A tyrosine on a strand of Actinomycetes profilin lay in the middle of the binding site, between a largely polar stretch of the sheet and the face of a helix. Profilin, the target, belongs to a family of actin-binding proteins, and the binder was an 80-residue minibinder. All structures and outcomes here were computed, so experiments might show something different.

Target sequence: MNDWQHYVDHDLIGSGKVNRAAIVGLDGGIVAASEGYTLSREEQLSLIEGFKDLARVQANGIRLAGRKFFVIQDDPSSIYAKKHADGATVVKTFRCIIVAEYDAPIQMTESVAIVESFADDLRKAGD

Starting binder sequence: GPSEAGLESEEESPRQEIQFRFAQLLFQEALEAKDEDSEYYSPLLRIARRLLRRRGDDTEEVRELRAEVERELAQLEAQQ

The predicted pose of the binder on its target:
């Protein structure tokens, strides 16, 4: 059985390089989320629309669970953003958007590697 | 000289400079992962390559880093 909650809890959180994570459907809706991690409907829609207007994301940053992150790097499939020493990796696949935050002392490079590898595995499976 | 910081202030946006620095960090982390025989060596290289993909008006520094990343990936693929 394909268990999105297992992916979040095991592949993302269980890596030790992601403190909070969620998977969002491309039409909106939380497919799975780590315990206690809540993205508002507005935040979900802003991420979906953000991949359609990266200039706006670059200018305004992104908001996740009420916290604002400033964009360091973006392209059509990925947004990497920071808030002081903490950060976020947001990756769009064929069927979903992965949202993953890390807190210091985890480094962005470590967290990005985990999240992008997971996204690549999803894409290989058609997701 | 060829690494004049002053030139970047006229032609390159601060955002492009930040993106280049992040690609540099990814590559440095990949080389450390290689030395530690870490599973993250390959993923970090692939991400660095993606961030350095050709954009048409790349600086010499960008082209040089891309070449380094591509050489590492070529070595990795030869091991498979």
């Amino acid at each position: 059985m394909n268990d999105w909650q297992h992916y979040v809890d095991h592949d993302l959180i269980g890596s030790g390089k992601v403190n909070r994570a969620a998977i969002v459907g491309l039409d909106g809706g939380i497919v799975a989320a780590s315990e206690g991690y809540t993205l508002s409907r507005e935040e979900q829609l802003s991420l979906i629309e953000g991949f359609k207007d990266l200039a706006r994301v670059q200018a305004n940053g992104i908001r996740l669970a009420g916290r604002k992150f400033f964009v360091i790097q973006d392209d059509p499939s990925s947004i990497y953003a920071k808030k002081h020493a903490d950060g976020a990796t947001v990756v769009k696949t064929f069927r979903c958007i992965i949202v993953a935050e890390y807190d210091a002392p985890i480094q962005m490079t470590e967290s990005v590697a985990i999240v992008e590898s997971f996204a690549d595995d999803l894409r290989k499976a058609g997701d | 000289g060829p690494s004049e910081a002053g030139l970047e202030s006229e032609e390159e946006s601060p955002r492009q400079e930040i993106q280049f620095r992040f690609a540099q960090l990814l590559f440095q982390e990949a080389l450390e992962a290689k030395d530690e025989d870490s599973e993250y060596y390959s993923p970090l290289l692939r991400i660095a390559r993606r961030l350095l993909r050709r954009r048409g008006d790349d600086t010499e520094e960008v082209r040089e880093l891309r070449a380094e990343v591509e050489r590492e990936l070529a070595q990795l693929e030869a091991q498979q």

That tyrosine was the target's Y80. The binder's first helix set R15 against target Q58 and D74, I18 against I72, Q19 against Q73, and F22 against Y80, M108 and T109. Its second helix laid Y40, L44 and I47 along the target helix, while R50 reached target D75, E116 and Y80. Each step made replacements in the incumbent, meaning the best binder so far, and was compared with it.

As a result of E29→A, predicted affinity was gained. The binder's glutamate, on the first helix, had packed against target T109, and alanine still touched that residue. The contacts did not explain the gain, though alanine suits a helix and brings no charge to the edge of an interface. A29 was carried forward.

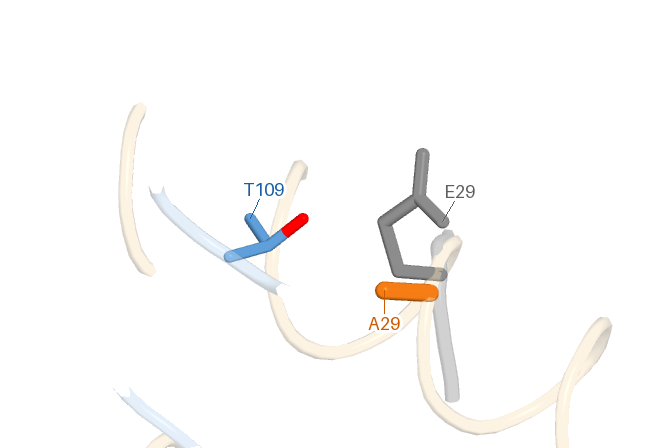
E29→A beside target T109, with the old side chain in gray, the new one in orange and target residues in blue. The close-ups each come from a single predicted structure, whose polar contacts are dashed; the text goes by what most predictions agree on, which may be fewer bonds.

Predicted affinity for the L44→H + R50→Y variant fell steeply. On the second helix, L44 had rested on target A113, and R50 had formed salt bridges with D75 and E116 and a hydrogen bond with Y80. The variant had no reliable pose, so its contacts could not be read. Losing a positive charge between acidic side chains was a plausible cause, but the histidine may also have contributed.

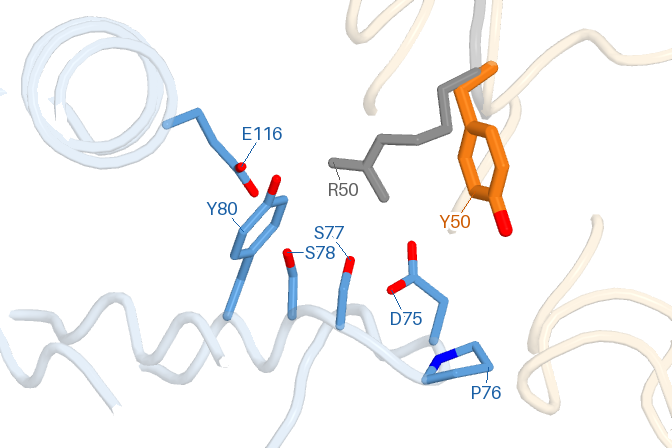
R50→Y, with the variant laid onto the earlier pose, near target D75, S78, Y80 and E116.

Modeled next was P43→V, which appeared to enhance binding. Proline had only grazed target S117, whereas valine packed on A113. Binder Y40 traded I114 for E110, L44 moved from A113 to T109, and R46 lost a salt bridge with D120. Valine probably helped by covering the small, nonpolar A113, and perhaps by restoring a backbone NH to the second helix. V43 joined the incumbent.

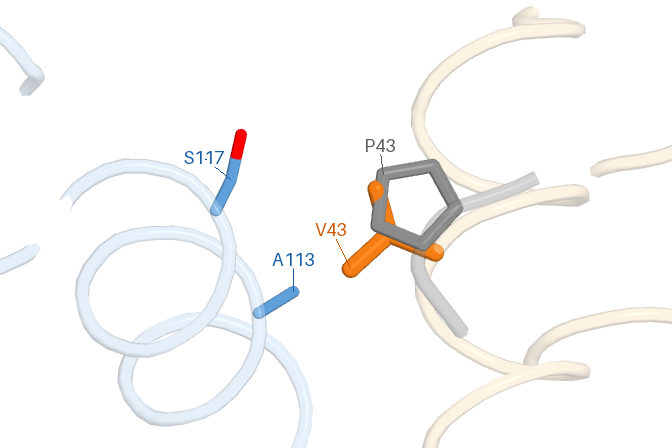
P43→V beside target A113 and S117.

Carrying A29→M + R50→L, the binder was predicted to be greatly impaired. Methionine packed more fully on target T109 than alanine had. Leucine lay against D75, but had none of arginine's salt bridges or its hydrogen bond to Y80. Binder R46 regained its salt bridge with D120, which did not rescue the variant. Suspicion again fell on the missing charge at position 50, although this step could not separate the replacements.

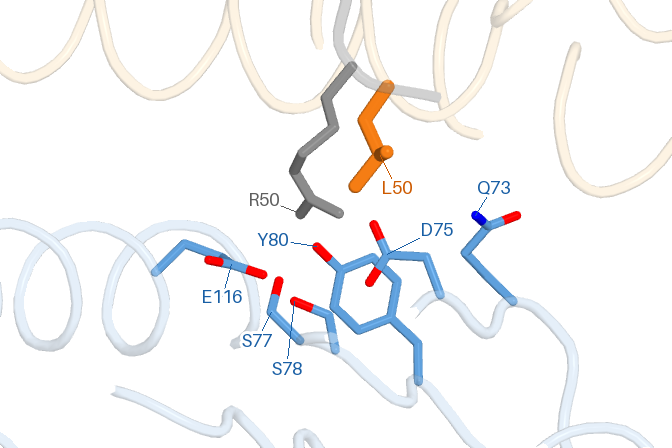
R50→L among target Q73, D75, Y80 and E116.

Judged against the incumbent, the R15→K + Y40→F variant had a much looser computed hold. Lysine kept the positive charge, yet lost the salt bridge with target D74 and scarcely reached Q58. Phenylalanine, lacking tyrosine's hydroxyl, stayed on A113 and exchanged E110 for I114. Both replacements were chemically conservative, and the contacts did not settle which was responsible for so large a drop.

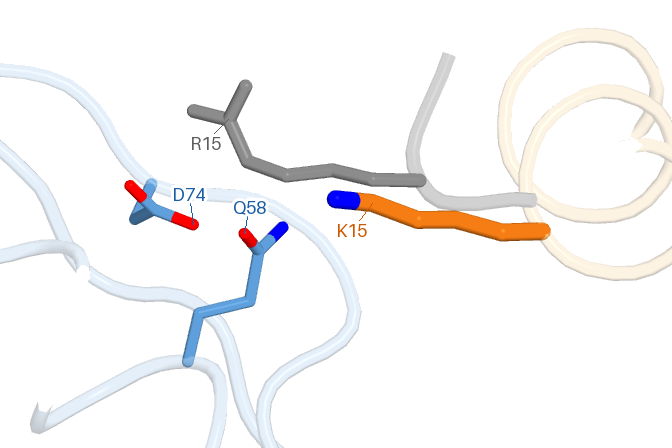
R15→K near target Q58 and D74.

R15→W + I47→L seemed, in the model, to diminish affinity. Tryptophan spread over target Q58, V71 and I72 in place of the salt bridge with D74. Leucine at 47 kept contact with E116 but left V112, and binder R50 switched its hydrogen bond from Y80 to S77. The broader packing at 15 thus came with thinner packing in the center of the site, and the pair was set aside.

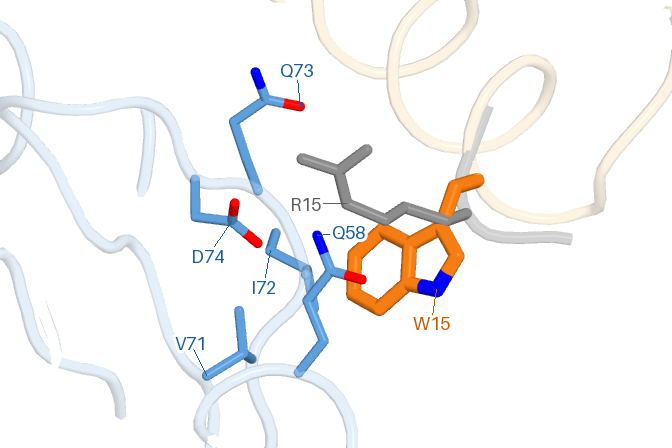
R15→W against target Q58, V71 and I72, with Q73 and D74 nearby.

With E39→K + R50→K, the binder gained predicted affinity. Glutamate at 39 had just brushed target S117, whereas lysine hydrogen-bonded to it and formed a salt bridge with D121, a sensible pairing at this acidic end of the target helix. K50 preserved the links to D75, E116 and Y80, added a hydrogen bond to S78 and packed on Y80. Binder Q19 also gained a hydrogen bond to the backbone of I72, and F22 settled onto T109 and V112. Either lysine could have supplied the benefit, and both were carried forward.

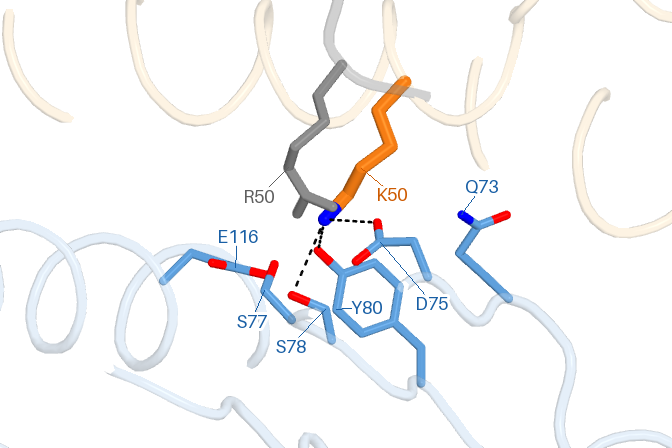
R50→K among target D75, S78, Y80 and E116.

Predicted affinity for the R15→H + L44→A variant stayed about the same. Histidine gave up target Q58 and D74 and packed on I72. Alanine was too short to keep leucine's contact with A113, while binder Y40 found a hydrogen bond to the backbone of T109. Neither the D74 salt bridge nor a large side chain at 44 was therefore indispensable, at least in this combination. The incumbent stayed.

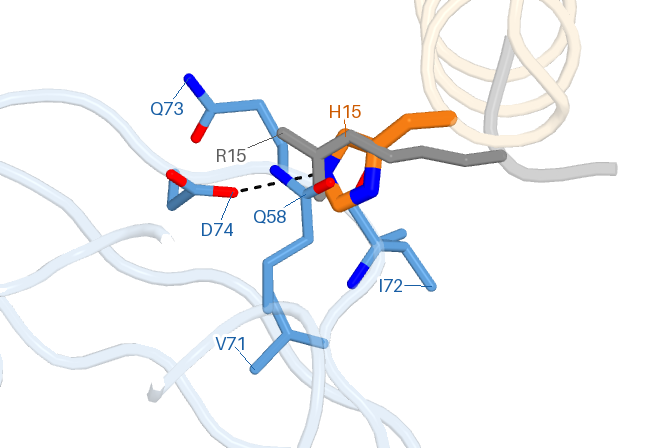
R15→H beside target I72, with Q58 and D74 also drawn.

K50→L, modeled alone, appeared to impair binding severely. The lysine's salt bridges and hydrogen bonds all vanished, leaving leucine in marginal contact with target D75. The disturbance spread, as binder F22 and I47 came off V112 and V43 came off A113. This isolated what the earlier pairs had suggested: position 50 seemed to need a long, positive side chain between D75 and E116, which may also have held the neighboring nonpolar contacts in place.

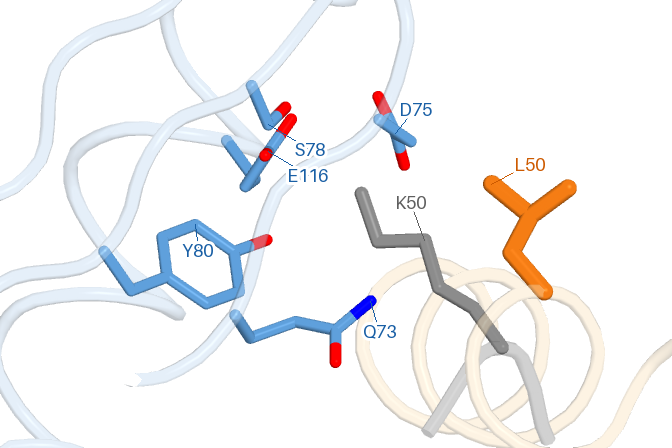
K50→L among target D75, S78, Y80 and E116.

Carrying I18→F + R53→Y, the binder had weaker predicted binding than the incumbent. Phenylalanine kept the contact with target I72 and extended to K82 and M108. Position 53, in a binder loop, had no lasting contact with the target as either residue. The added packing did not explain the loss. The ring may have fitted awkwardly, or removing a positive charge near an acidic site may have been costly.

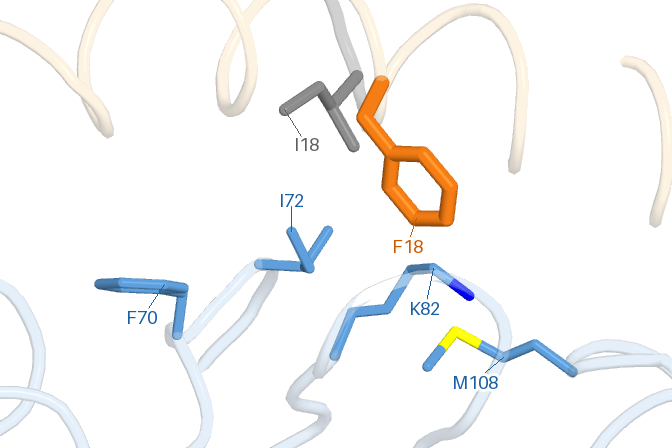
I18→F among target F70, I72, K82 and M108.

Against the incumbent, the modeled hold of the T59→G variant was neither firmer nor looser. This binder loop position lay away from the target before and after. Binder K39 lost its hydrogen bond to target S117 and Y40 slipped off I114, which suggested that those peripheral contacts counted for little. Threonine was retained.

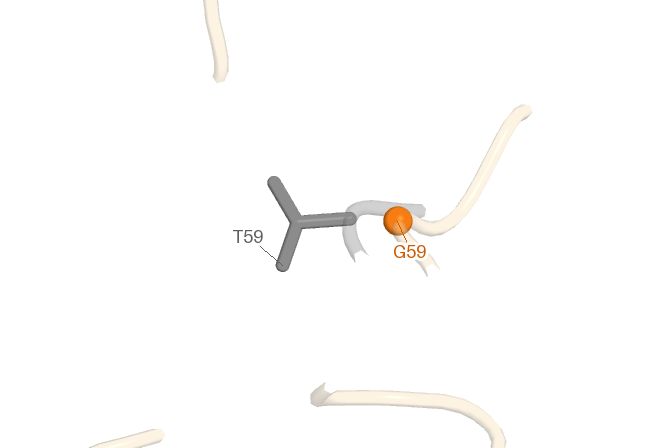
T59→G, with no target residue close enough to be drawn.

R15→Q + I47→K seemed to lower computed affinity. Glutamine replaced the contacts with target Q58 and D74 by a hydrogen bond to the backbone of I72. K47 left V112 and engaged D75, E116 and S78, the partners of binder K50, while staying on Y80. The pose shifted, with binder F22 losing V112 and Q19 losing its bond to I72. New salt bridges did not ensure a better design, possibly because they came at the expense of nonpolar cover for V112.

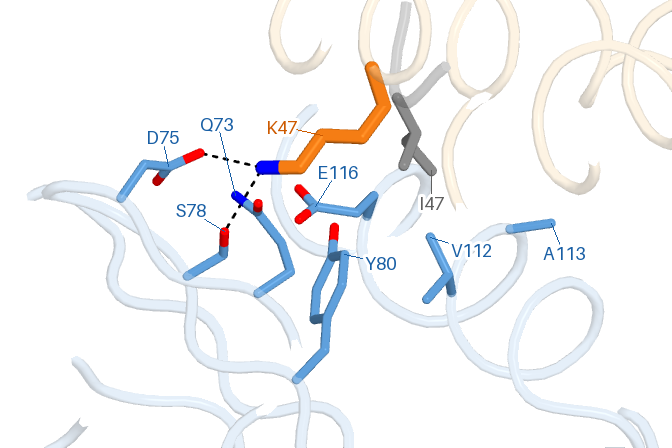
I47→K among target D75, S78, Y80, V112 and E116.

As a result of I47→L alone, predicted affinity was lost. Isoleucine had packed on target Y80, V112 and E116, and leucine kept only E116. Binder F22 also lost V112, V43 lost A113, and K50 lost its hydrogen bond to S78. Since the side chains are isomers, shape was the likely cause, with isoleucine's branch near the backbone fitting this spot better. The same replacement might have accounted for the earlier decline alongside R15→W.

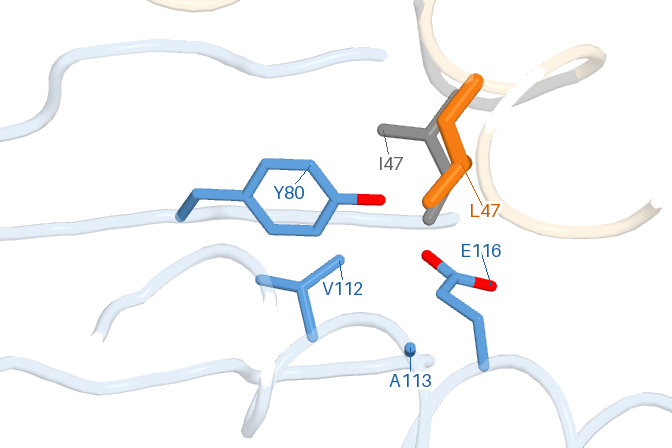
I47→L beside target Y80, V112, A113 and E116.

Predicted affinity for the I18→L + I47→V variant went down. Valine, branched like isoleucine, kept the contacts with target Y80, V112 and E116. Leucine at 18, however, only skimmed F70 and I72, and binder K50 lost its hydrogen bond to Y80. Poorer packing on I72 was a reasonable explanation, but valine's smaller volume could not be ruled out.

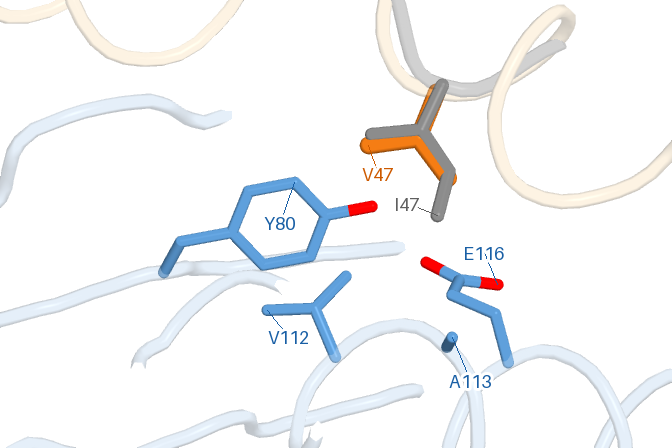
I47→V beside target Y80, V112, A113 and E116.

The model for F22→I + I47→S pointed to impaired binding. The phenylalanine ring had spanned target I72, Y80, M108, T109 and V112, linking the sheet to the helix, and isoleucine made only faint contact with part of that patch. Serine hydrogen-bonded to Y80 but gave up V112 and E116, while binder K50 exchanged its bond to Y80 for bonds to Q73 and S77. The new polar contacts apparently could not repay the combined loss of central packing.

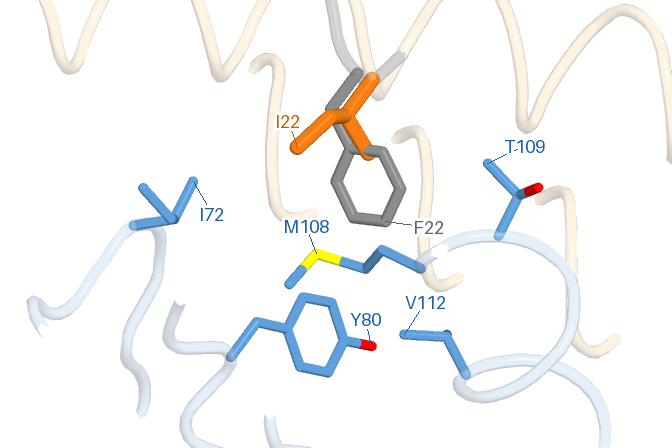
F22→I facing target I72, Y80, M108, T109 and V112.

Carrying Q19→V, the binder was expected to bind less well than the incumbent. The glutamine had hydrogen-bonded to target Q73 and to the backbone of I72. Valine's short, nonpolar side chain could do neither, and hardly met those residues. This part of the target strand appeared to favor a polar partner with enough length to reach it.

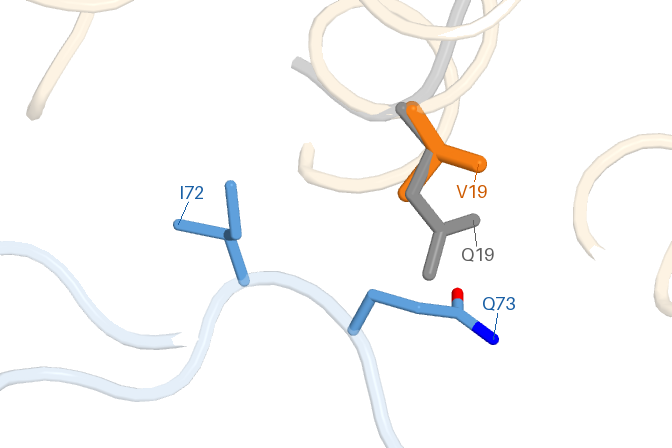
Q19→V beside target I72 and Q73.

Judged against the incumbent, the Y40→I + L44→M variant had a firmer predicted hold. Isoleucine stayed on target A113 and let go of I114, while the longer, flexible methionine covered T109 as well as A113. Binder K39 lost its hydrogen bond to S117. A smaller residue at 40 and a more adaptable one at 44 may together have matched the low relief of this helix face, though neither was tested alone. Both entered the incumbent.

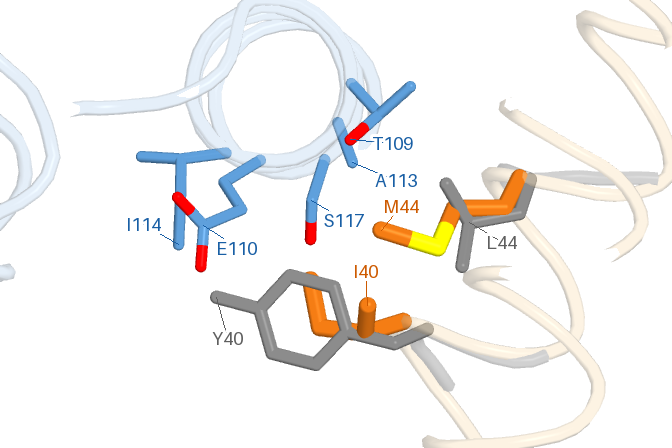
Y40→I + L44→M along the target helix, near T109, E110, A113, I114 and S117.

L25→A seemed to leave modeled affinity intact. On the binder's first helix, leucine had been only at the fringe of target T109, and alanine was much the same. The extra bulk apparently did little for the interface, but removing it brought no advantage, so L25 remained.

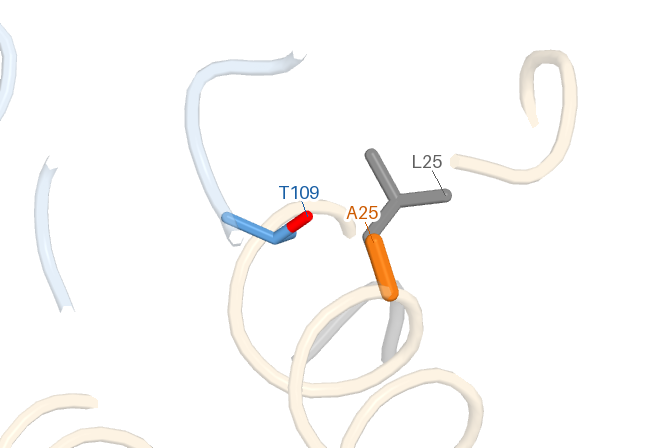
L25→A near target T109.

With L51→F, predicted affinity was neither gained nor lost. Leucine had packed on target Q73, and the ring extended over D74, D75 and Y80 too. Binder R15 gained a hydrogen bond to the backbone of V71, but Q19 lost its bond to Q73 and F22 came away from I72 and V112. Those changes may have canceled out, and leucine was kept.

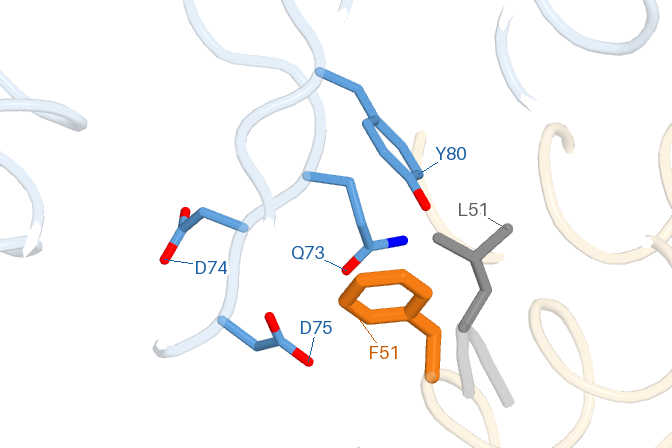
L51→F against target Q73, D74, D75 and Y80.

The best design overall carried E29→A + E39→K + Y40→I + P43→V + L44→M + R50→K. Its predicted binding was far better than that of the starting binder, and its interface was modeled with confidence.

Final binder sequence: GPSEAGLESEEESPRQEIQFRFAQLLFQAALEAKDEDSKIYSVMLRIARKLLRRRGDDTEEVRELRAEVERELAQLEAQQ

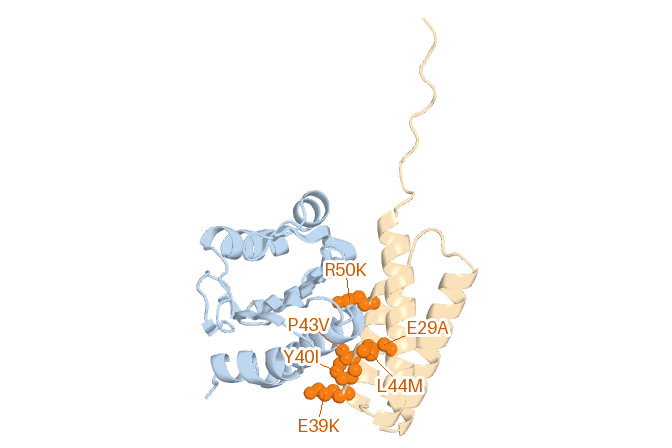
The whole final complex, with the target in pale blue, the binder in pale orange and the side chains that differ from the start as orange spheres.

For this target, the predictions most clearly favored lysine or arginine at binder position 50, bridging target D75 and E116 beside Y80. Around it they favored closely fitted packing, with isoleucine at 47 on Y80 and V112, and a glutamine at 19 bonding to the I72 and Q73 stretch. Phenylalanine at 22 and isoleucine at 18 also seemed worth keeping, though they were changed only in pairs. Along the target helix, the preferred design placed medium-sized nonpolar residues at 40, 43 and 44 over A113, a lysine at 39 near D121, and alanine in place of glutamate at 29. Arginine at 15 was retained but appeared replaceable in one setting, and positions 25, 51 and 59 tolerated the changes tried. The predictions argued against an uncharged residue at 50, a reshaped or polar one at 47 and a short nonpolar one at 19, and they did not reward extra contacts that came at the cost of the packing around target V112.